Tuning an antibody against a helix-turn-helix regulator

The target is a helix-turn-helix transcriptional regulator from Actinomycetes: MAMPSQSTPTDGAGTGTPLTEEPLEVTRADALAPMFKALGDPVRLRLLSMIASARGGEACVNELTGEFHLSGPTISHHLKVLRQAGLVDSDRRGTWVYYRLIPAALGVMSALLDAGTFLSGG

The starting antibody Fv, with each chain numbered sequentially, is: VH: EVKLEESGGGLVQPGGSMKLSCAASGFTFSDYQMNWVRQSPEKGLEWVAEILPKKYDYAIYYAESVKERFTILRDDSKSSVYLQMNSLRAEDTGIYYCSRMSLSTPEKPQHMMDVWGAGTTVTVSS VL: DIQMTQSPTSLSASVGETVTITCRTSENIYNRLTWYQQKQGKSPQVLVYNANSLKDGVPSRFSGSGSGTQYSLKINSLQPEDFGTYYCQHDLLDYYTFGGGTKLEIK

Predicted structure:
């Protein structure tokens, strides 16, 4: 089980602290909300999962597009939304663009959503 | 009747500017991705630009040959798409078509330009 | 960019013959390919989408086939109204590329 935050007092209390342990500050909510907004779409959830679980840690745009009924431009738009939210990164290699997860972003989201105290007190 | 009608073509000098318009009718314009495609004897059909619907934040894509010179725009309230063309070159000469991409669903995936206008001719010549 | 190479560039055939037009791609396009017909003085019309799906209203003498990097359009029992230019087009990425076209002339 990942601990939600450091055991020592910090000026950054709330970074890494689950939302279940204390009310979320406005500035922290403003900083984190874009990642959750980017994942509030079934296509983007699937894209992130495909990228994060891809063999070798990265996925080519053609493989991603092939799994959907959507046009290439529409998939590129969704990938841009994920990248601008800091959830994925990308680079071009010749014809193809490759996408990879930014693991720190998932770590932040996972720590925020940890329901451990609720589950253990239940 | 589903219909697209282009206008605004004509003769223009190299380095000049021109704005094309495409009026749509007979369908819910705001749901569709819209394209400009041009045609010349030298290059045949050549895709120019696409603009996505509001659902996808009006995202825009350009062919490399026109990037930074052309601007695609849409006005859903007027069911219209536009192509602003600047710094025109002789190789931009051709017939410019407005086209609509088909809607695609998981049950019927499809990716085709299923409706085209009759085209408007742009001639870039000294 | 994904290159689309059509062959032949032009083709003459008699009414009643069967013709095949090919489109080769530089990369796998996963059947993301549309065939268009353009008659003289008209805008293009869809014949086949998704490589092998016939558009409603298109005569069954047209068929599409292929996969990966090689695709074909076949016209059985050629008719006088089939004269025109045929184009393939991919839609895999965030741009569209048309093949160079195949001009079909009826003898």
């Amino acid at each position: 089980m990942a601990m939600p935050s450091q055991s020592t007092p910090t000026d950054g209390a709330g970074t890494g602290t689950p939302l279940t342990e204390e009310p979320l500050e406005v500035t922290r909510a403003d900083a984190l909300a874009p990642m959750f907004k980017a994942l509030g779409d079934p296509v983007r959830l699937r894209l992130l999962s495909m990228i994060a679980s891809a063999r070798g840690g990265e996925a080519c745009v053609n493989e991603l597009t092939g799994e959907f009924h959507l046009s290439g431009p529409t998939i590129s738009h969704h990938l841009k939304v994920l990248r601008q939210a800091g959830l994925v990164d990308s680079d071009r290699r010749g014809t193809w663009v490759y996408y990879r997860l930014i693991p720190a972003a998932l770590g932040v989201m996972s720590a925020l959503l940890d329901a451990g105290t609720f589950l253990s007190g239940g | 009747e589903v219909k697209l009608e282009e206008s605004g073509g004509g003769l223009v000098q190299p380095g000049g500017s021109m704005k094309l318009s495409c009026a749509a009718s007979g369908f819910t314009f705001s749901d569709y991705q819209m394209n400009w495609v041009r045609q010349s004897p030298e290059k045949g059909l050549e895709w120019v630009a696409e603009i996505l619907p509001k659902k996808y934040d009006y995202a825009i894509y350009y062919a490399e040959s026109v990037k930074e010179r052309f601007t695609i725009l849409r006005d859903d309230s007027k069911s219209s798409v536009y192509l602003q063309m600047n710094s025109l070159r002789a190789e931009d000469t051709g017939i410019y078509y407005c086209s609509r991409m088909s809607l695609s669903t998981p049950e019927k995936p499809q990716h085709m330009m299923d409706v085209w206008g009759a085209g408007t001719t742009v001639t870039v010549s000294s | 960019d994904i290159q689309m190479t059509q062959s032949p560039t032009s083709l003459s055939a008699s009414v009643g013959e069967t013709v095949t037009i090919t489109c080769r791609t530089s990369e796998n396009i996963y059947n993301r390919l549309t065939w268009y017909q353009q008659k003289q003085g008209k805008s293009p019309q869809v014949l086949v989408y998704n490589a092998n799906s016939l558009k409603d209203g298109v005569p069954s003498r047209f068929s599409g086939s292929g996969s990966g990097t090689q695709y074909s359009l076949k016209i059985n029992s050629l008719q006088p109204e089939d004269f025109g230019t045929y184009y393939c087009q991919h839609d895999l990425l965030d741009y569209y590329t048309f093949g160079g076209g195949t001009k079909l002339e009826i003898k």

Every structure and every effect on binding here comes from computational prediction, not measurement.

The first candidate makes the change H:D57E (H: and L: mark the antibody's heavy and light chains, and target residues have no prefix). The CDR-H2 aspartate rests against H77 and hydrogen bonds to it. Is affinity predicted to be gained or lost? Neither; it is about unchanged. Glutamate keeps the packing without the hydrogen bond, suggesting that the bond is dispensable. The starting design remains the parent sequence, the best so far and the basis for the next changes.

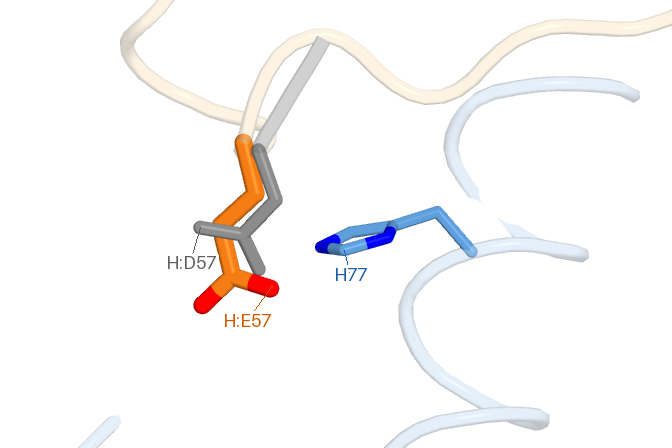
H:D57E beside H77, with the old side chain in gray, the new one in orange and target residues in blue. Dashes in these pictures mark polar contacts in a single prediction; the text goes by what most predictions agree on, which may be fewer bonds.

H:Q33 in CDR-H1 hydrogen bonds to S71 and T74, and H:S104 in CDR-H3 to the H69 backbone. Should H:Q33H with H:S104T bind worse than the parent sequence? No, it is predicted to bind better, and both changes carry forward. The histidine only grazes S71 and T74, while threonine keeps the backbone bond and adds packing on H69. H:H111 also settles against S71. Threonine's extra methyl group may improve the fit, but neither change can be credited alone.

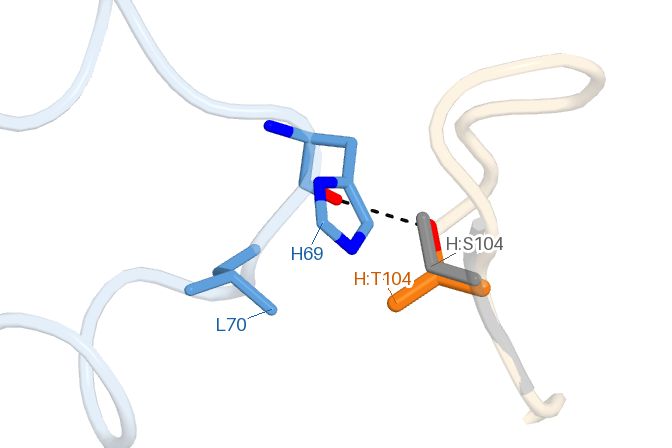
H:S104T with target residues H69 and L70.

Which way does predicted affinity move with H:H33Q and H:P106E, which restore the glutamine at that grazing position and replace a CDR-H3 proline lying against H69? Sharply downward. Glutamine recovers its hydrogen bonds, and glutamate forms a salt bridge with R46 while still touching H69, though H:H111 stops packing on S71. These mostly attractive contacts do not explain the drop. Losing proline's rigidity is one possibility.

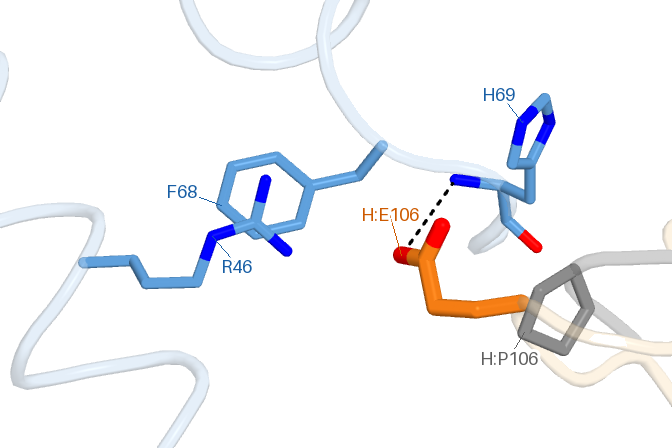
H:P106E with target residues R46, F68 and H69.

H:L52 in CDR-H2 packs against P73. Does H:L52N rate as positive, negative or null for predicted affinity? Strongly negative, most likely. The complex can no longer be modelled with confidence. Asparagine is close to leucine in size but polar, so it is probably a poor partner for the nonpolar proline ring.

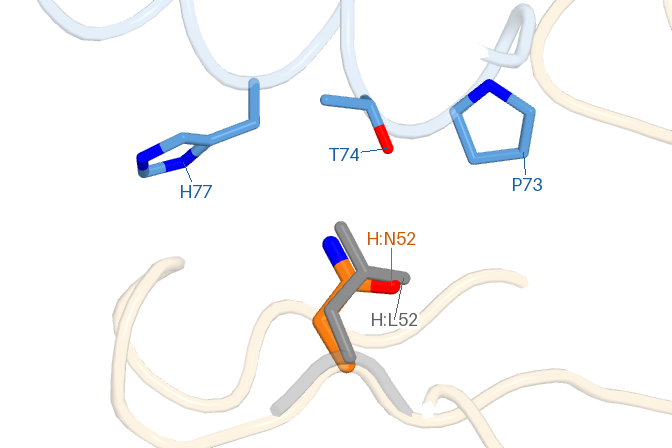
H:L52N with target residues P73, T74 and H77.

The next candidate combines H:H33Y, at the edge of S71 and T74, with L:E27Q, where a CDR-L1 glutamate lies against W96. Does it gain or lose predicted affinity? It loses affinity. Tyrosine packs and hydrogen bonds with T74, and glutamine stays on W96 while bonding to N62. However, L:Y30 loses its own bond to N62, and L:L92 and L:L93 come off W96. The lost cover on the tryptophan may outweigh the new bonds.

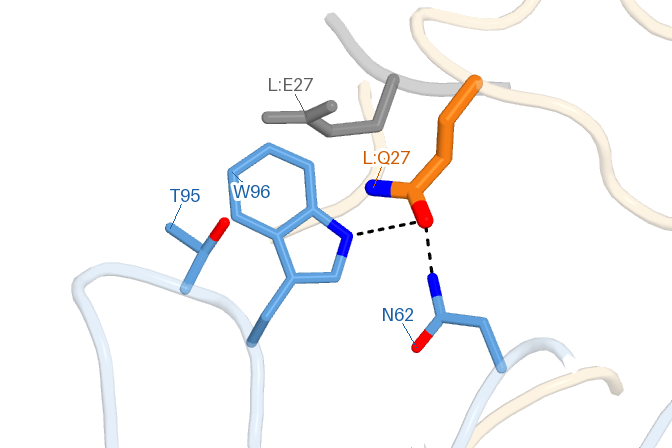
L:E27Q with target residues N62, T95 and W96.

Should H:P106D with L:L92G, replacing the proline on H69 and a CDR-L3 leucine on W96, bind worse than the parent sequence? Yes, far worse in the prediction, which finds no reliable binding arrangement. Both changes remove nonpolar packing and could loosen a loop, so either might be responsible.

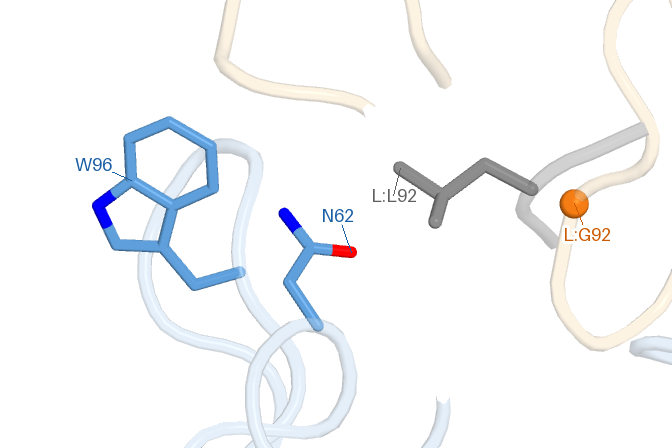
L:L92G with target residues N62 and W96.

H:T105 in CDR-H3 only brushes H69, while L:E27 packs on W96. In which direction do H:T105Y and L:E27D move the expected affinity? It stays about level, and the parent sequence is kept. Tyrosine makes hardly more contact than threonine did, and aspartate retains the W96 packing and adds a hydrogen bond to it. Both positions seem to have some latitude.

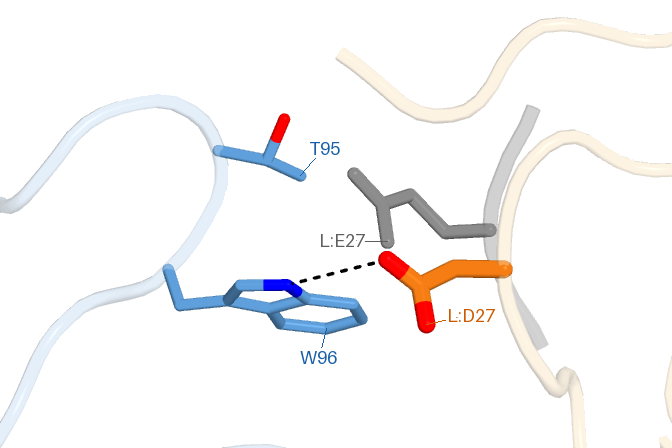
L:E27D with target residues T95 and W96.

L:Y30 in CDR-L1 lies against N62 and hydrogen bonds to it. Is L:Y30Q predicted to be positive, negative or null? Positive, most likely, and this candidate becomes the parent sequence. Glutamine bonds to the N62 backbone, and L:D94 gains packing on P73. A slimmer, flexible polar side chain may suit this spot better than a ring, letting the light chain seat more comfortably.

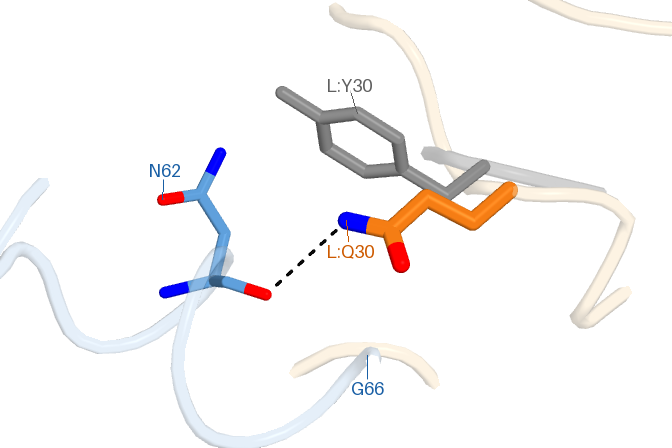
L:Y30Q with target residues N62 and G66.

Does H:P109F, which replaces another CDR-H3 proline touching H69, gain or lose affinity in the model? It loses a great deal. Phenylalanine packs on both H69 and L70, but H:T104 and H:H111 lose their bonds to the H69 backbone, and H:P106 loses its packing. The bulkier ring, or the absence of proline's constraint, seems to push the neighbors out of position.

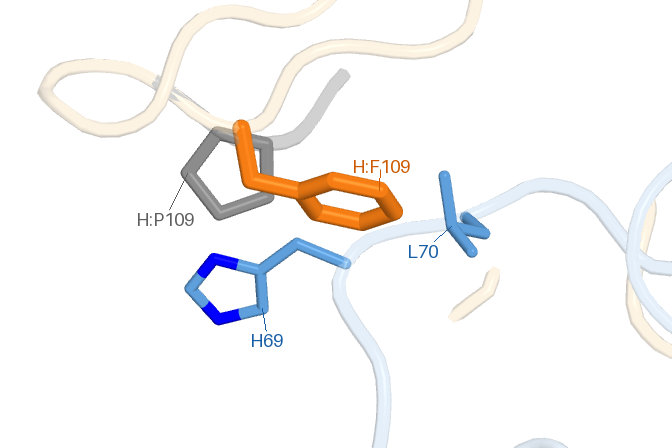
H:P109F with target residues H69 and L70.

L:R32 in CDR-L1 hydrogen bonds to the backbone of T65, F68 and L70. Should L:R32Y bind worse than the parent sequence? Yes, worse binding is predicted. Tyrosine packs on T65 and bonds to its backbone, and L:Q30 gains a bond to N62, but the links to F68 and L70 are gone. Arginine's branched, positive tip is well suited to the backbone carbonyls exposed where a helix ends, and a hydroxyl probably cannot span them.

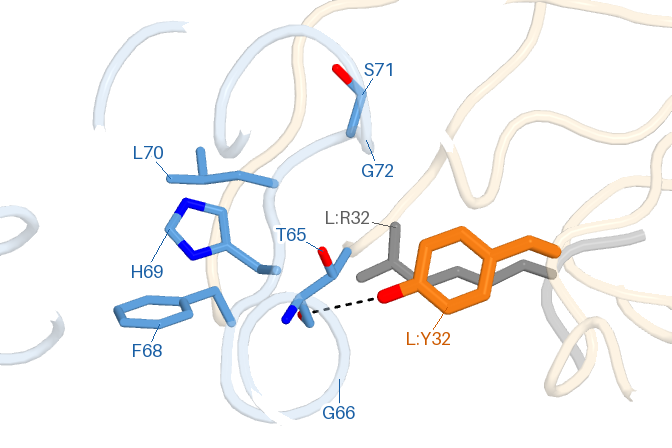
L:R32Y with target residues T65, G66 and F68 through G72.

Where does predicted affinity go when L:R32L replaces that same arginine and H:Y56D replaces a CDR-H2 tyrosine that packs on T74, H77 and H78, with a backbone bond to H77? Far downward, with no trustworthy model of the complex. Leucine's side chain cannot hydrogen bond, and aspartate lacks tyrosine's broad face. Both losses plausibly matter, though their shares are unknown.

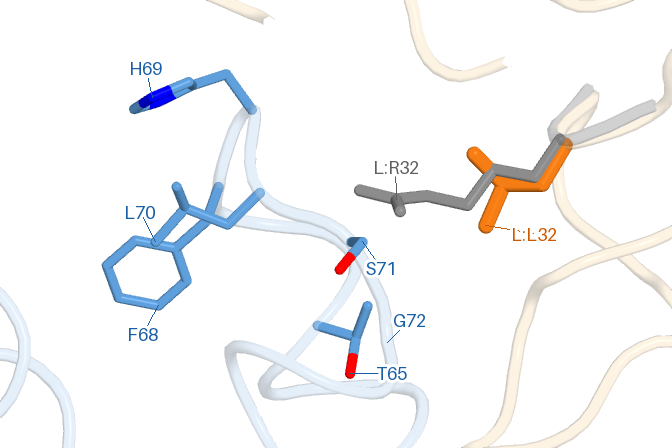
L:R32L laid onto the parent sequence's pose, with target residues T65 and F68 through G72.

H:E50 in CDR-H2 makes only faint contact with P73. How does H:E50Y rate for expected affinity: positive, negative or null? Negative, most likely. Tyrosine does pack on P73, normally a welcome pairing, so the contacts leave the loss unexplained.

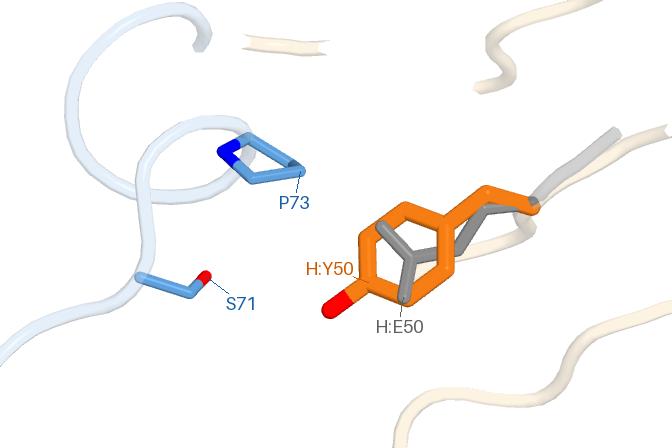
H:E50Y with target residues S71 and P73.

H:A59 in CDR-H2 sits against H77, and L:D94 in CDR-L3 packs on P73 and S76 and hydrogen bonds to the serine. Is H:A59R with L:D94L expected to gain or lose affinity? It loses heavily, and the model cannot place the antibody with confidence. Arginine may be too large for the space beside H77, and leucine cannot make the S76 bond. Either could account for the result.

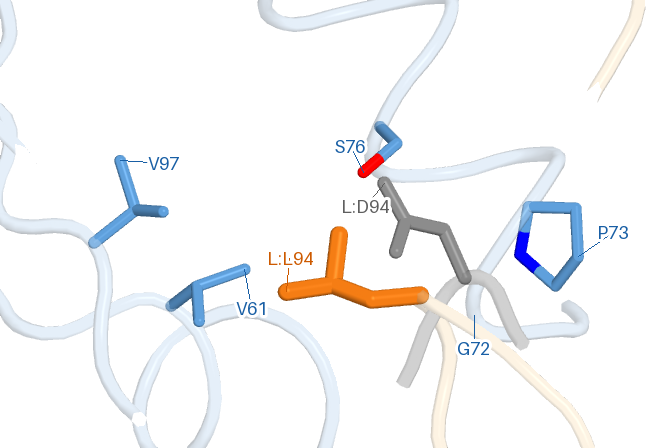
L:D94L laid onto the parent sequence's pose, with target residues V61, G72, P73, S76 and V97.

Another candidate pairs L:D94Y, at that aspartate on P73 and S76, with H:H111T, where the CDR-H3 histidine bonds to the H69 backbone and packs on L70 and S71. Should it bind worse than the parent sequence? Yes, much worse by prediction. Threonine keeps only the S71 packing, and tyrosine just skims G72, P73, S76 and R92. New light chain contacts with T65 and G72 apparently cannot make up for the lost bonds and packing.

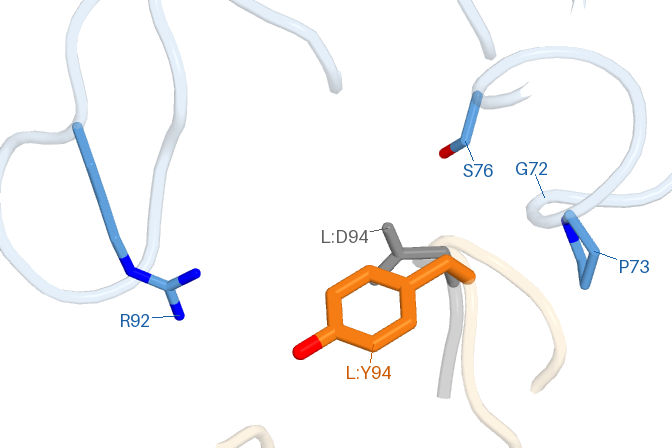
L:D94Y with target residues G72, P73, S76 and R92.

Which way does modelled affinity move with H:P106I and H:H111Y, changing the proline on H69 and the histidine that holds its backbone beside L70 and S71? Steeply downward. Isoleucine finds no consistent contact. Tyrosine packs on H69, L70 and S71 but makes no backbone bond, and H:T104 loses its hold on H69. As with H:P109F, extra bulk seems a poor trade for a precisely placed loop.

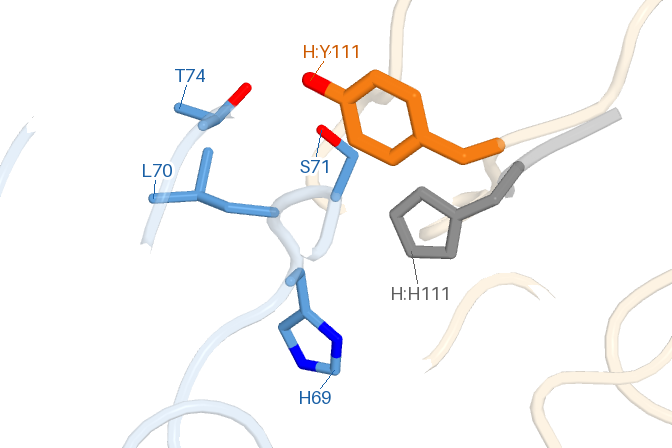
H:H111Y with target residues H69, L70, S71 and T74.

Are H:L52F and H:Y56T together positive, negative or null for predicted affinity, given that the leucine covers P73 and the tyrosine covers T74, H77 and H78? Strongly negative, most likely. Phenylalanine spreads over P73, T74 and H77, while threonine keeps only the backbone bond to H77. H:Y61 loses its bond to the P73 backbone, and H:P106 packing and the H:H111 bond at H69 also go. Moving the ring from one position to the other may shift how the heavy chain sits.

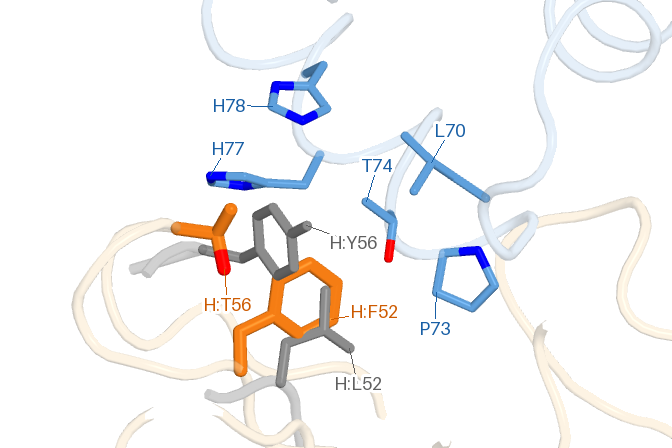
H:L52F and H:Y56T with target residues L70, P73, T74, H77 and H78.

In the parent sequence, H:T104 bonds to the H69 backbone and packs on H69 and L70. Does H:T104G gain or lose predicted affinity? It loses affinity. Glycine makes no lasting contact, and L:D94 slips off P73, although the light chain picks up contacts at T65 and G72. This lone change suggests that the side chain helps anchor the loop, but it does not show whether threonine beats the original serine.

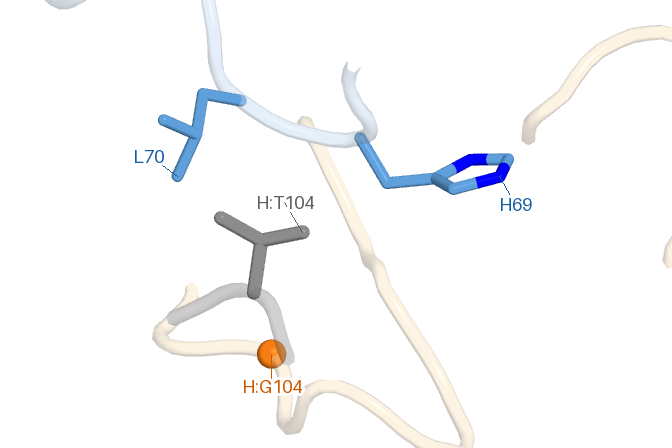
H:T104G with target residues H69 and L70.

The best design overall carries H:Q33H, H:S104T and L:Y30Q. It is predicted to bind better than the starting antibody, with a confidently modelled interface: VH: EVKLEESGGGLVQPGGSMKLSCAASGFTFSDYHMNWVRQSPEKGLEWVAEILPKKYDYAIYYAESVKERFTILRDDSKSSVYLQMNSLRAEDTGIYYCSRMSLTTPEKPQHMMDVWGAGTTVTVSS VL: DIQMTQSPTSLSASVGETVTITCRTSENIQNRLTWYQQKQGKSPQVLVYNANSLKDGVPSRFSGSGSGTQYSLKINSLQPEDFGTYYCQHDLLDYYTFGGGTKLEIK

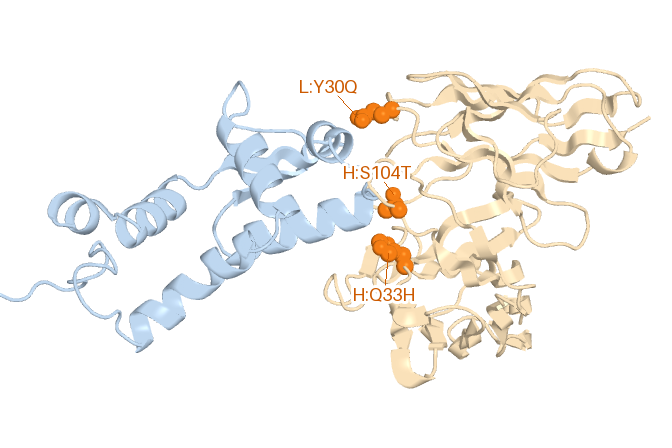
The whole final complex, with the target in pale blue, the antibody in pale orange and side chains that differ from the start as orange spheres.

What does this target want from a binder? The predictions favor a firm hold on the backbone from T65 to L70. That means arginine at L:32, a small hydroxyl-bearing residue at H:104 and histidine at H:111, with prolines at H:106 and H:109 lying against H69. Nearby, the N62 backbone is better served by glutamine than by tyrosine at L:30.

Along the helix from P73 to H78, the predictions favor leucine at H:52, tyrosine at H:56, a small residue at H:59, either acid at H:57 and aspartate at L:94 to bond with S76. The leucines at L:92 and L:93 and an acid at L:27 cover W96. The preferences at H:56, H:59, H:106, H:111, L:92 and L:94 are less certain because they rest on paired changes. L:L93 and the tyrosines H:Y61 and L:Y96, which both pack on P73, are never varied.

The models argue against asparagine at H:52, aromatic rings at H:50, H:109 or L:32, and glycine at H:104. More broadly, they disfavor a new contact that comes at the cost of the existing backbone hydrogen bonds around H69.